Engineering a nanobody against a Bacteroidales dipeptidase

The starting design is a nanobody whose three binding loops, CDR1 to CDR3, rest on a patch of helices and loops in a Bacteroidales dipeptidase. All structures and binding effects here, however plausible, are computed rather than measured. Numbering is sequential along each chain.

Target: LCHNGSNDICDSARGDAEWGGLSPFGKEVVAEMNRLGILVDVSHAAESTFYDALEISTQPIIASHSSARALCNHPRNLTDDQLKALAEKQGVVQVCLYKGFINEDAEKASLTDAIRHINHIADLIGINHVGIGSDFDGDGELIGCRASNELINITLRLLKDGYKENDIAKIWGGNLLRIMSRVQSAYNG

Starting nanobody: QVQLVESGGGSVQAGGSLRLSCAASGNILDLYAVGWFRQGPGKEREGVASINVARGSTYYTDSVKGRFTISQDNAKNTIYLQMNSLKPEDTAMYFCAGKGELDGLPDRPENYDYWGRGTQVTVSS

Predicted structure:
């Protein structure tokens, strides 16, 4: 819906508040996205925009790269109340691996921190609502997981933490595919 | 295949303590979580506490925080609920439940697959 600044559609998590959430045009955009089978993504959105999108959308929505604010207090991250609201509407949060969103001291951000975010969300709202949103593009390196070829370390830690193969399949893409299929199946022309 | 059997219920005066036990048949580590629920007279069944069996993380409903403690003993294949500072409003049938899938909120009864028969807790004023 937006990125690092507010626009004609909505307020962003980092920009000046202009609309207090979705603009009137932004509400029309969300409704049209639902009609067209396009997945609504709120990762850059202000908290007010997040709740407006959940209220307006007739389909599940996604936060494609946001982490838990309870563990890292950043405006790009979702509060526990936001996570619960997202799950009540059958949505998915893809945990962002960006070091600045997983540890308040970004230089100490590690694979263990990323796993803590996944565990927090799965324990709070269940396995059907959590995934991984990779953000390694030049600024997402973690201690113990610095590149895409080290993503197996995440899977190994999830196994150690009691996740089963089916749970891990959901985290690595099954949940995203589920909501994409549901949203796309609403489109008939 | 997990069967759950509660014990430790009974009558106690307000301010007293009880410890409920939930013994599992089969490996408790085959579950994702074990929760305690309660149902008072004329009320819906509500979540009290839960524990993730692999990691030991816990949840408590607000009305019992600081008074109740859920714990796990894997050697005995048992989950405990220590209930301290009991109040008359804690009077209920208490149920142990097992979560076979990591799906949904931990305080919702519909997200649990295995249920015990319950044990009565009565707190007199």
């Amino acid at each position: 819906l937006c990125h690092n600044g507010s626009n004609d559609i909505c307020d962003s998590a980092r920009g000046d508040a202009e609309w207090g959430g979705l603009s009137p045009f932004g509400k029309e955009v969300v409704a049209e996205m639902n009609r067209l089978g396009i997945l609504v993504d709120v990762s850059h959105a202000a908290e007010s925009t997040f709740y407006d999108a959940l209220e307006i959308s007739t389909q599940p929505i996604i936060a494609s790269h946001s982490s838990a604010r309870a563990l890292c207090n950043h405006p790009r991250n979702l509060t526990d109340d936001q996570l619960k609201a997202l799950a009540e509407k059958q949505g998915v949060v893809q945990v962002c691996l960006y070091k600045g969103f997983i540890n308040e001291d970004a230089e100490k951000a590690s694979l263990t921190d990323a796993i803590r975010h996944i565990n927090h969300i799965a324990d709070l709202i269940g396995i059907n609502h959590v995934g991984i949103g990779s953000d390694f593009d030049g600024d997402g390196e973690l201690i113990g997981c610095r590149a895409s070829n080290e993503l197996i370390n995440i899977t190994l830690r999830l196994l150690k933490d009691g996740y089963k193969e089916n749970d891990i399949a959901k985290i690595w893409g099954g949940n995203l595919l589920r909501i994409m299929s549901r949203v796309q199946s609403a489109y008939n022309g | 295949q997990v069967q759950l059997v509660e014990s430790g219920g009974g009558s106690v005066q307000a301010g007293g303590s009880l410890r409920l036990s939930c013994a599992a048949s089969g490996n408790i580590l085959d579950l994702y979580a074990v929760g305690w629920f309660r149902q008072g007279p004329g009320k819906e069944r509500e979540g009290v506490a839960s524990i993730n069996v692999a990691r030991g993380s816990t949840y408590y409903t607000d009305s019992v925080k600081g008074r109740f403690t859920i714990s796990q003993d894997n050697a005995k294949n048992t989950i405990y609920l220590q209930m301290n500072s009991l109040k008359p409003e804690d009077t209920a049938m208490y149920f142990c439940a097992g979560k076979g899938e990591l799906d949904g909120l931990p305080d919702r009864p519909e997200n649990y697959d295995y249920w015990g028969r319950g044990t009565q807790v009565t707190v007199s004023s």

In CDR1, Y32 lies against target K164 and D167, hydrogen bonding to the latter. In CDR2, N52 and S57 hydrogen bond to target D123, while R55 forms a salt bridge with it. In CDR3, L102 pairs backbones with target I127, D103 hydrogen bonds to target N128, L105 rests on target I125, and R108 forms a salt bridge with target E88.

Mutant 1. L29W+D103E is predicted to leave binding about unchanged. The CDR1 tryptophan only grazes target K164, where leucine has no steady contact, and glutamate preserves the hydrogen bond to target N128. Little changes at the interface, and the starting design stays.

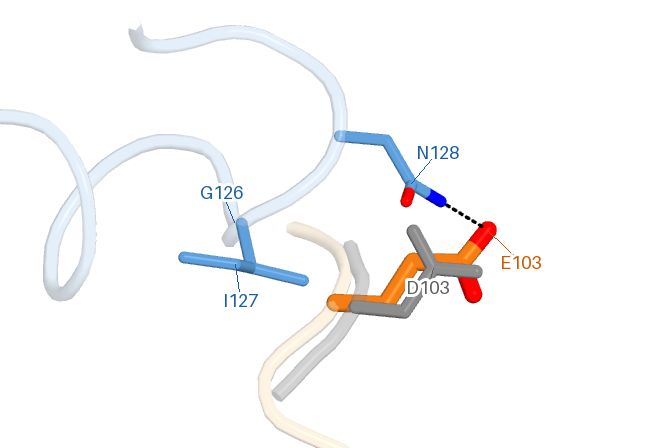
D103E beside target G126, I127 and N128, with the old side chain gray, the new one orange and target residues blue. These views use one predicted model apiece and draw its polar contacts as dashes; the description keeps to bonds found in a majority of the models.

Mutant 2. For D30R+L105E, predicted affinity shows no clear departure from the best design so far. D30 only brushes target K164, while L105 offers target I125 a nonpolar surface. The new charged residues cannot be placed reliably, so contacts do not explain the tie. Neither is kept.

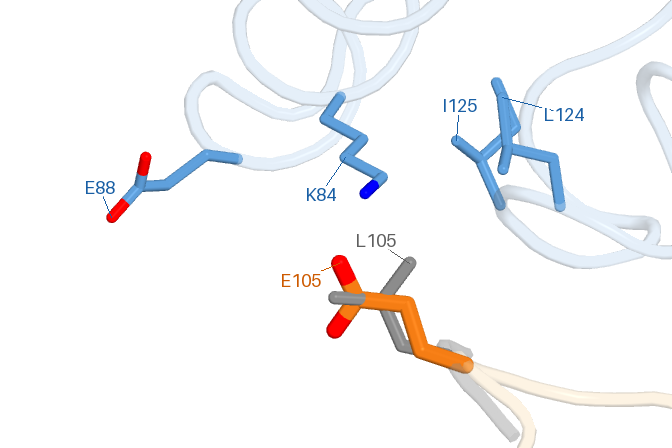
L105E near target K84, E88, L124 and I125.

Mutant 3. A54P+R55K+L102D is evaluated for binding, and the prediction is unfavorable. A54 is peripheral, but R55 engages target N119, D123, D161 and Y163, and L102 nestles against target I127 and Y163. The new pose is uncertain. Losing arginine's branched head or charging a nonpolar contact could be costly, though no replacement is isolated.

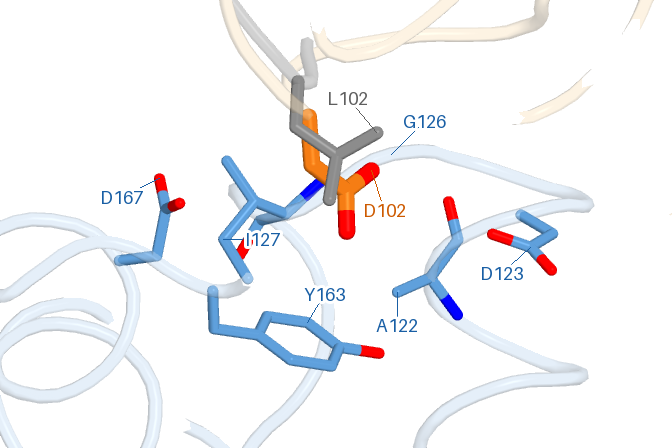
L102D, overlaid on the earlier design's pose, near target I127, Y163 and D167.

Mutant 4. D30E+Y32W+R108K is predicted to weaken binding. Although each replacement keeps its chemical class, Y32's hydrogen bond to target D167 and R108's salt bridge to target E88 may depend on exact shape and reach. Without a dependable pose, the cause remains open.

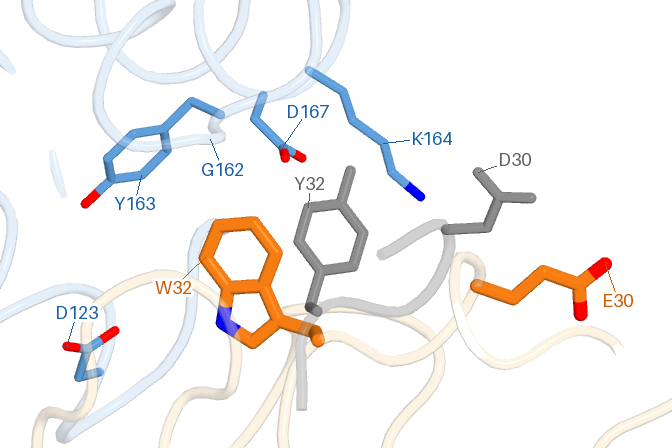
Y32W and D30E near target Y163, K164 and D167.

Mutant 5. With Y32L, predicted affinity declines from the best design so far. Leucine's placement is unresolved, but it lacks both the ring and the hydroxyl with which tyrosine can engage target K164 and D167, a plausible reason for the loss.

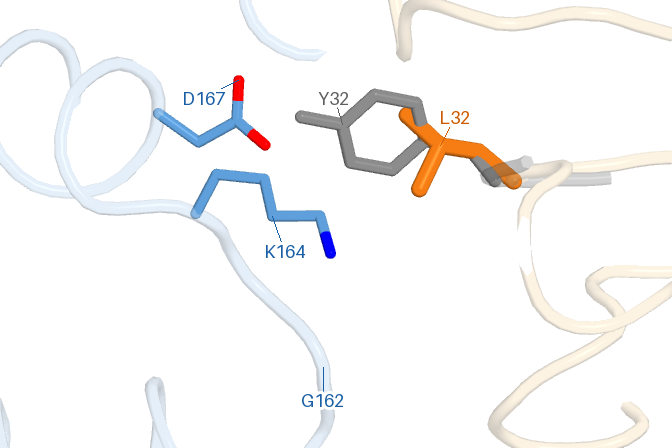
Y32L beside target G162, K164 and D167.

Mutant 6. P106Q receives a favorable binding prediction. Proline in CDR3 only skims target D123 and L124, whereas glutamine settles against D123. A longer, flexible polar side chain may fit this helix surface better. P106Q is carried forward.

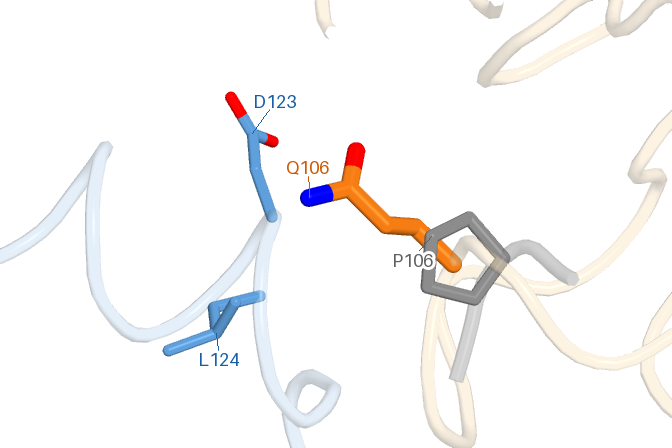
P106Q beside target D123 and L124.

Mutant 7. D103G is expected to weaken binding. The hydrogen bond to target N128 disappears, L102 loses its backbone bond to target I127, and L105 leaves target K84 and I125. New bonds from L105 to target D123 and from Q106 to target K84 apparently do not compensate.

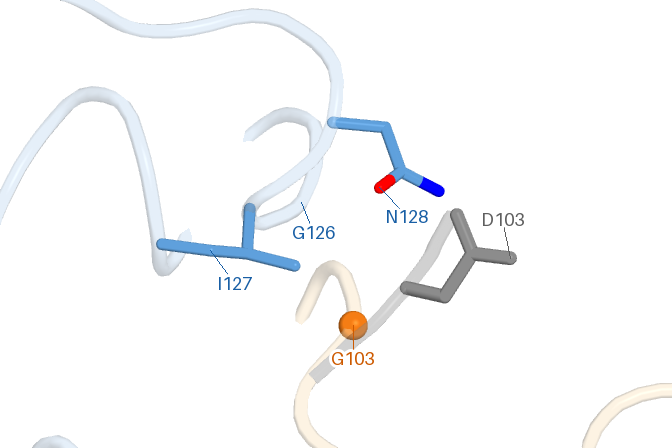
D103G beside target G126, I127 and N128.

Mutant 8. With G100K+D107V, predicted affinity improves over the best design so far. Neither new CDR3 residue steadily touches the target, and both D107's salt bridge to target K84 and D103's bond to target N128 vanish. However, R55 gains a hydrogen bond to target Y163, and L105 pairs backbones with target D123. The benefit may therefore be indirect, through loop shape. Both replacements are kept, with their separate contributions unknown.

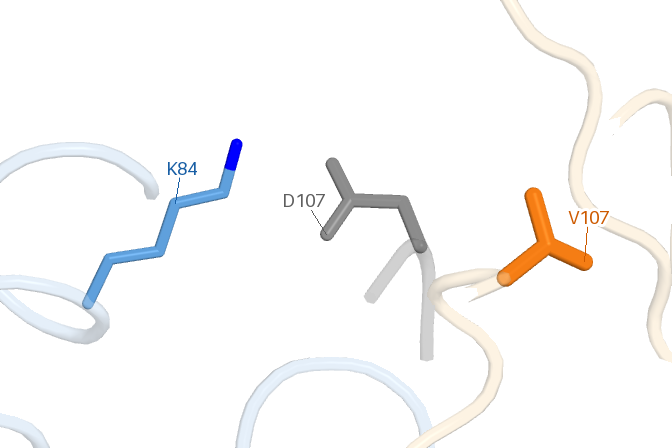
D107V beside target K84.

Mutant 9. D103G is evaluated on this new background, and the binding prediction is unfavorable. Aspartate and glycine both merely brush target I125 and G126, so local contacts explain little. Farther away, R55 trades its hydrogen bond to target Y163 for packing against target D161, which may contribute.

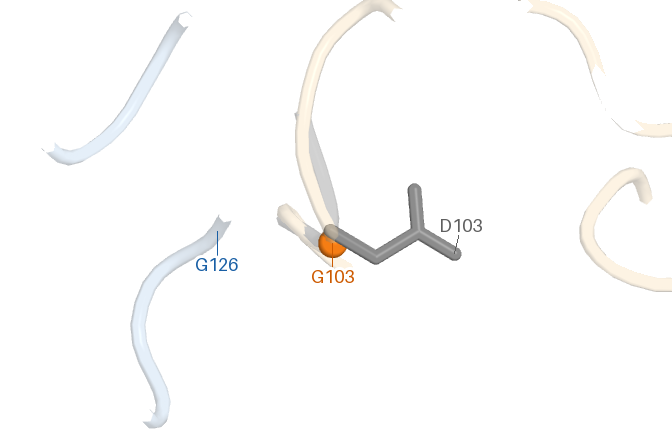
D103G beside target G126.

Mutant 10. R55E is predicted to weaken binding greatly. Arginine pairs with the charge of target D123 and hydrogen bonds to target Y163 and the D161 backbone. No reliable pose emerges for glutamate, but it cannot donate those bonds and would probably be repelled by this acidic patch.

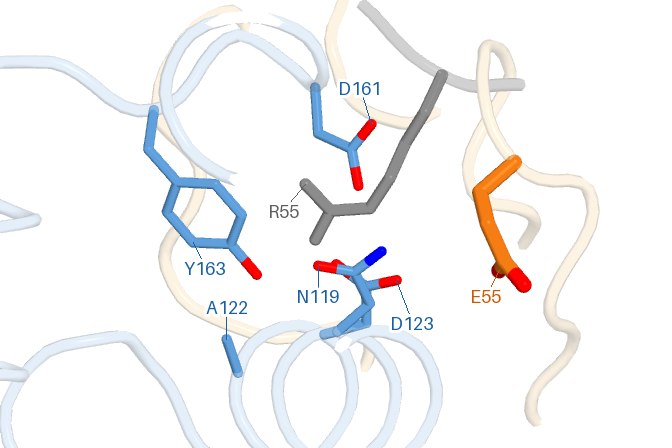
R55E among target N119, D123, D161 and Y163.

Mutant 11. For N52G+D103W, modelled affinity falls below that of the best design so far. Glycine removes N52's hydrogen bond to target D123, while the bulky tryptophan only grazes target I125, G126 and N128. R55 also loses its bond to target Y163. Specific bonds seem to be exchanged for little packing, though either replacement could be responsible.

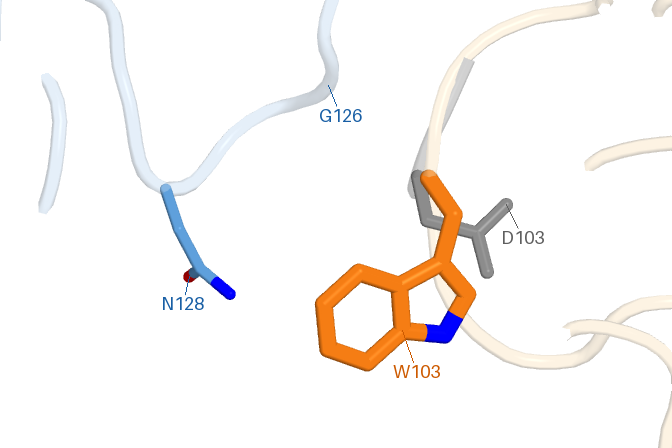
D103W beside target G126 and N128.

Mutant 12. Y32R+G104R draws an unfavorable binding prediction. Y32, by now hydrogen bonded to target D123, gives way to an arginine that lies along target K164 and forms a salt bridge with target D167. R104 rests on target I125, where glycine makes only light contacts nearby. Yet N52 loses its bond to target D123, and L102 its backbone bond to target I127. The new contacts may cost more than they supply.

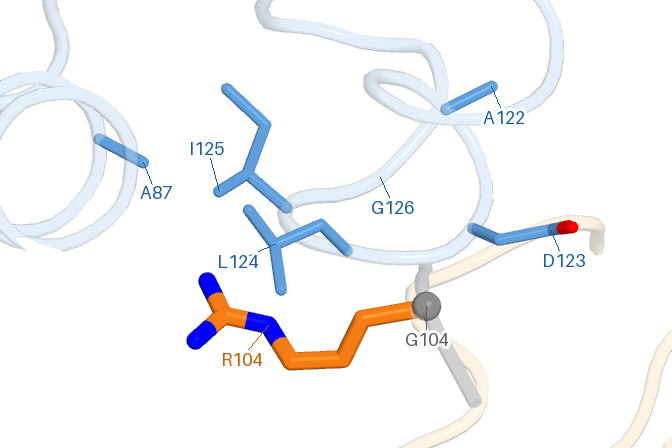
G104R near target A87 and the stretch from A122 to G126.

Mutant 13. Q106P+V107D, which restores two starting residues, is predicted to weaken binding greatly. Proline touches target L124 but cannot donate glutamine's hydrogen bond to its backbone, and residue 107 has no steady contact either way. L105 loses its hold on target D123. Regained contacts with target E88, I125 and N128 appear a poor substitute.

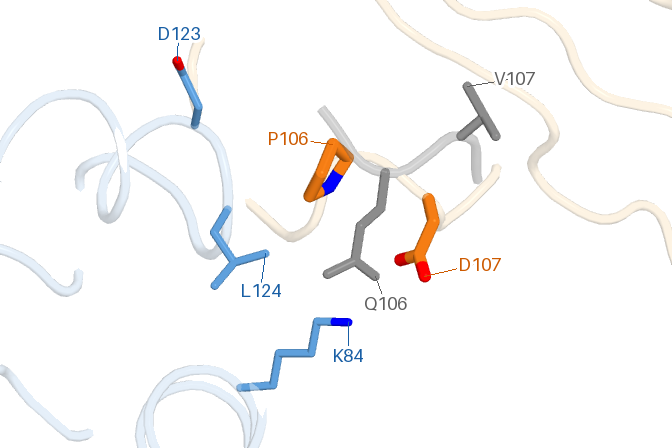
Q106P and V107D near target K84, D123 and L124.

Mutant 14. With Y32F, expected affinity drops relative to the best design so far. Phenylalanine keeps the ring but lacks the hydroxyl, and the hydrogen bond to target D123 fades to a light touch. This small change suggests that the hydroxyl itself matters.

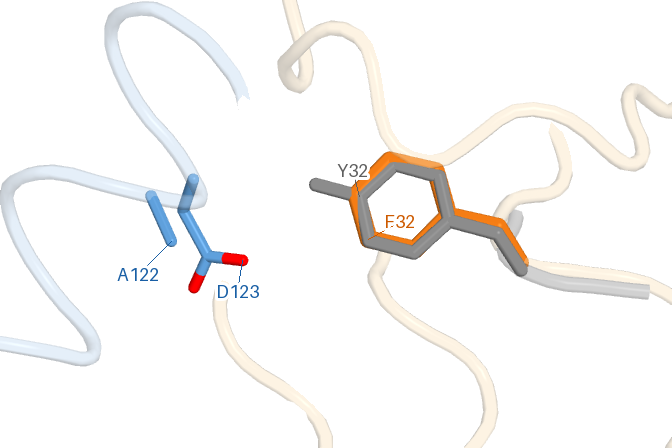
Y32F beside target A122 and D123.

Mutant 15. V53T+K99Q+D103G is evaluated for binding, and the prediction is favorable. Residues 53 in CDR2 and 99 in CDR3 make no steady target contact before or after, and residue 103 still skims target I125 and G126. Elsewhere, Y32, R55 and E101 gain packing against target D167, D161 and I127, respectively. Since D103G alone is unfavorable on this background, the gain seems to require one or both companions, perhaps through loop positioning. All three are carried forward.

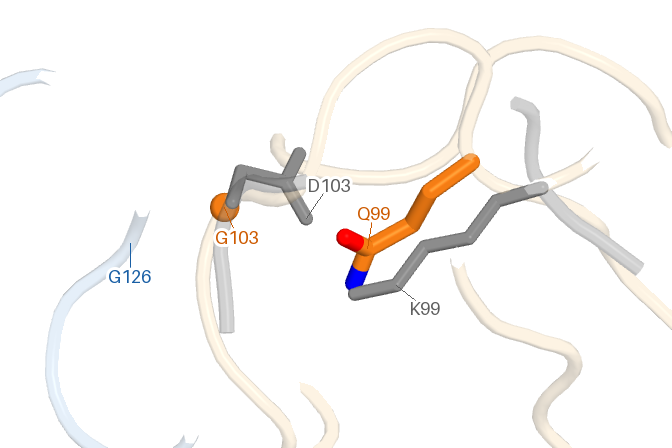
D103G and K99Q with target G126.

Mutant 16. R55W is predicted to weaken binding. Tryptophan covers the same target residues and hydrogen bonds to target D123, but gives up the salt bridge and the bonds to target D161 and Y163. Q106 also loses its bond to target K84. Bulk apparently cannot replace arginine's charge and multiple hydrogen bond donors.

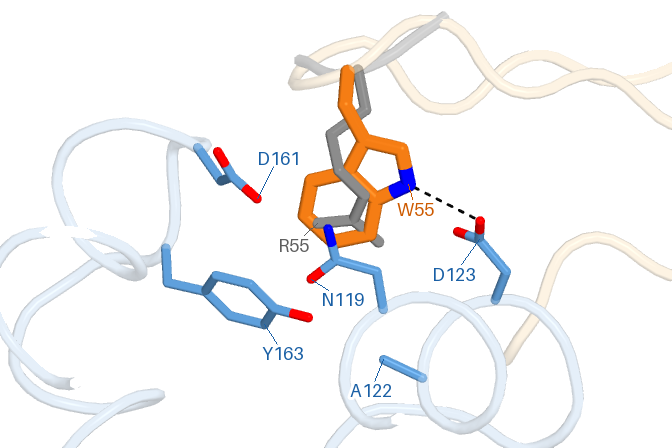
R55W among target N119, D123, D161 and Y163.

The best design overall is mutant 15, which carries V53T+K99Q+G100K+D103G+P106Q+D107V. It is predicted to bind far better than the starting design, and its interface is modelled with confidence.

Final nanobody: QVQLVESGGGSVQAGGSLRLSCAASGNILDLYAVGWFRQGPGKEREGVASINTARGSTYYTDSVKGRFTISQDNAKNTIYLQMNSLKPEDTAMYFCAGQKELGGLQVRPENYDYWGRGTQVTVSS

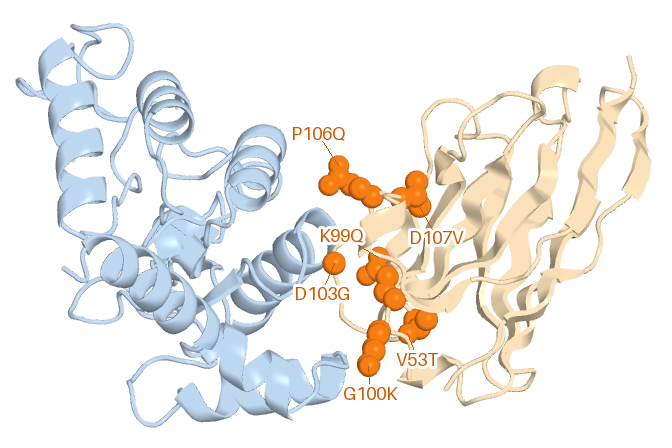
The final complex, with the target pale blue, the nanobody pale orange and side chains that differ from the start as orange spheres.

The predictions favor a binder that surrounds target D123 with hydrogen bond partners: N52, S57, the backbone of L105 and especially a positively charged R55, which also reaches target D161 and Y163. They prefer tyrosine at 32, with a hydroxyl available to target D167 or D123, and glutamine at 106, which bonds to target K84 and the L124 backbone. In the final model, L102 rests on target A122 and pairs backbones with target I127, while E101 and R108 form salt bridges with target K170 and E88, although none of these three binder residues is tested alone.

The predictions argue against acidic or aromatic replacements at 55, removing the hydroxyl at 32, restoring proline and aspartate together at 106 and 107, and introducing glycine at 103 on its own. Large side chains that add contacts at the expense of existing hydrogen bonds appear unhelpful, whereas changes away from the contact surface can be favorable in combination.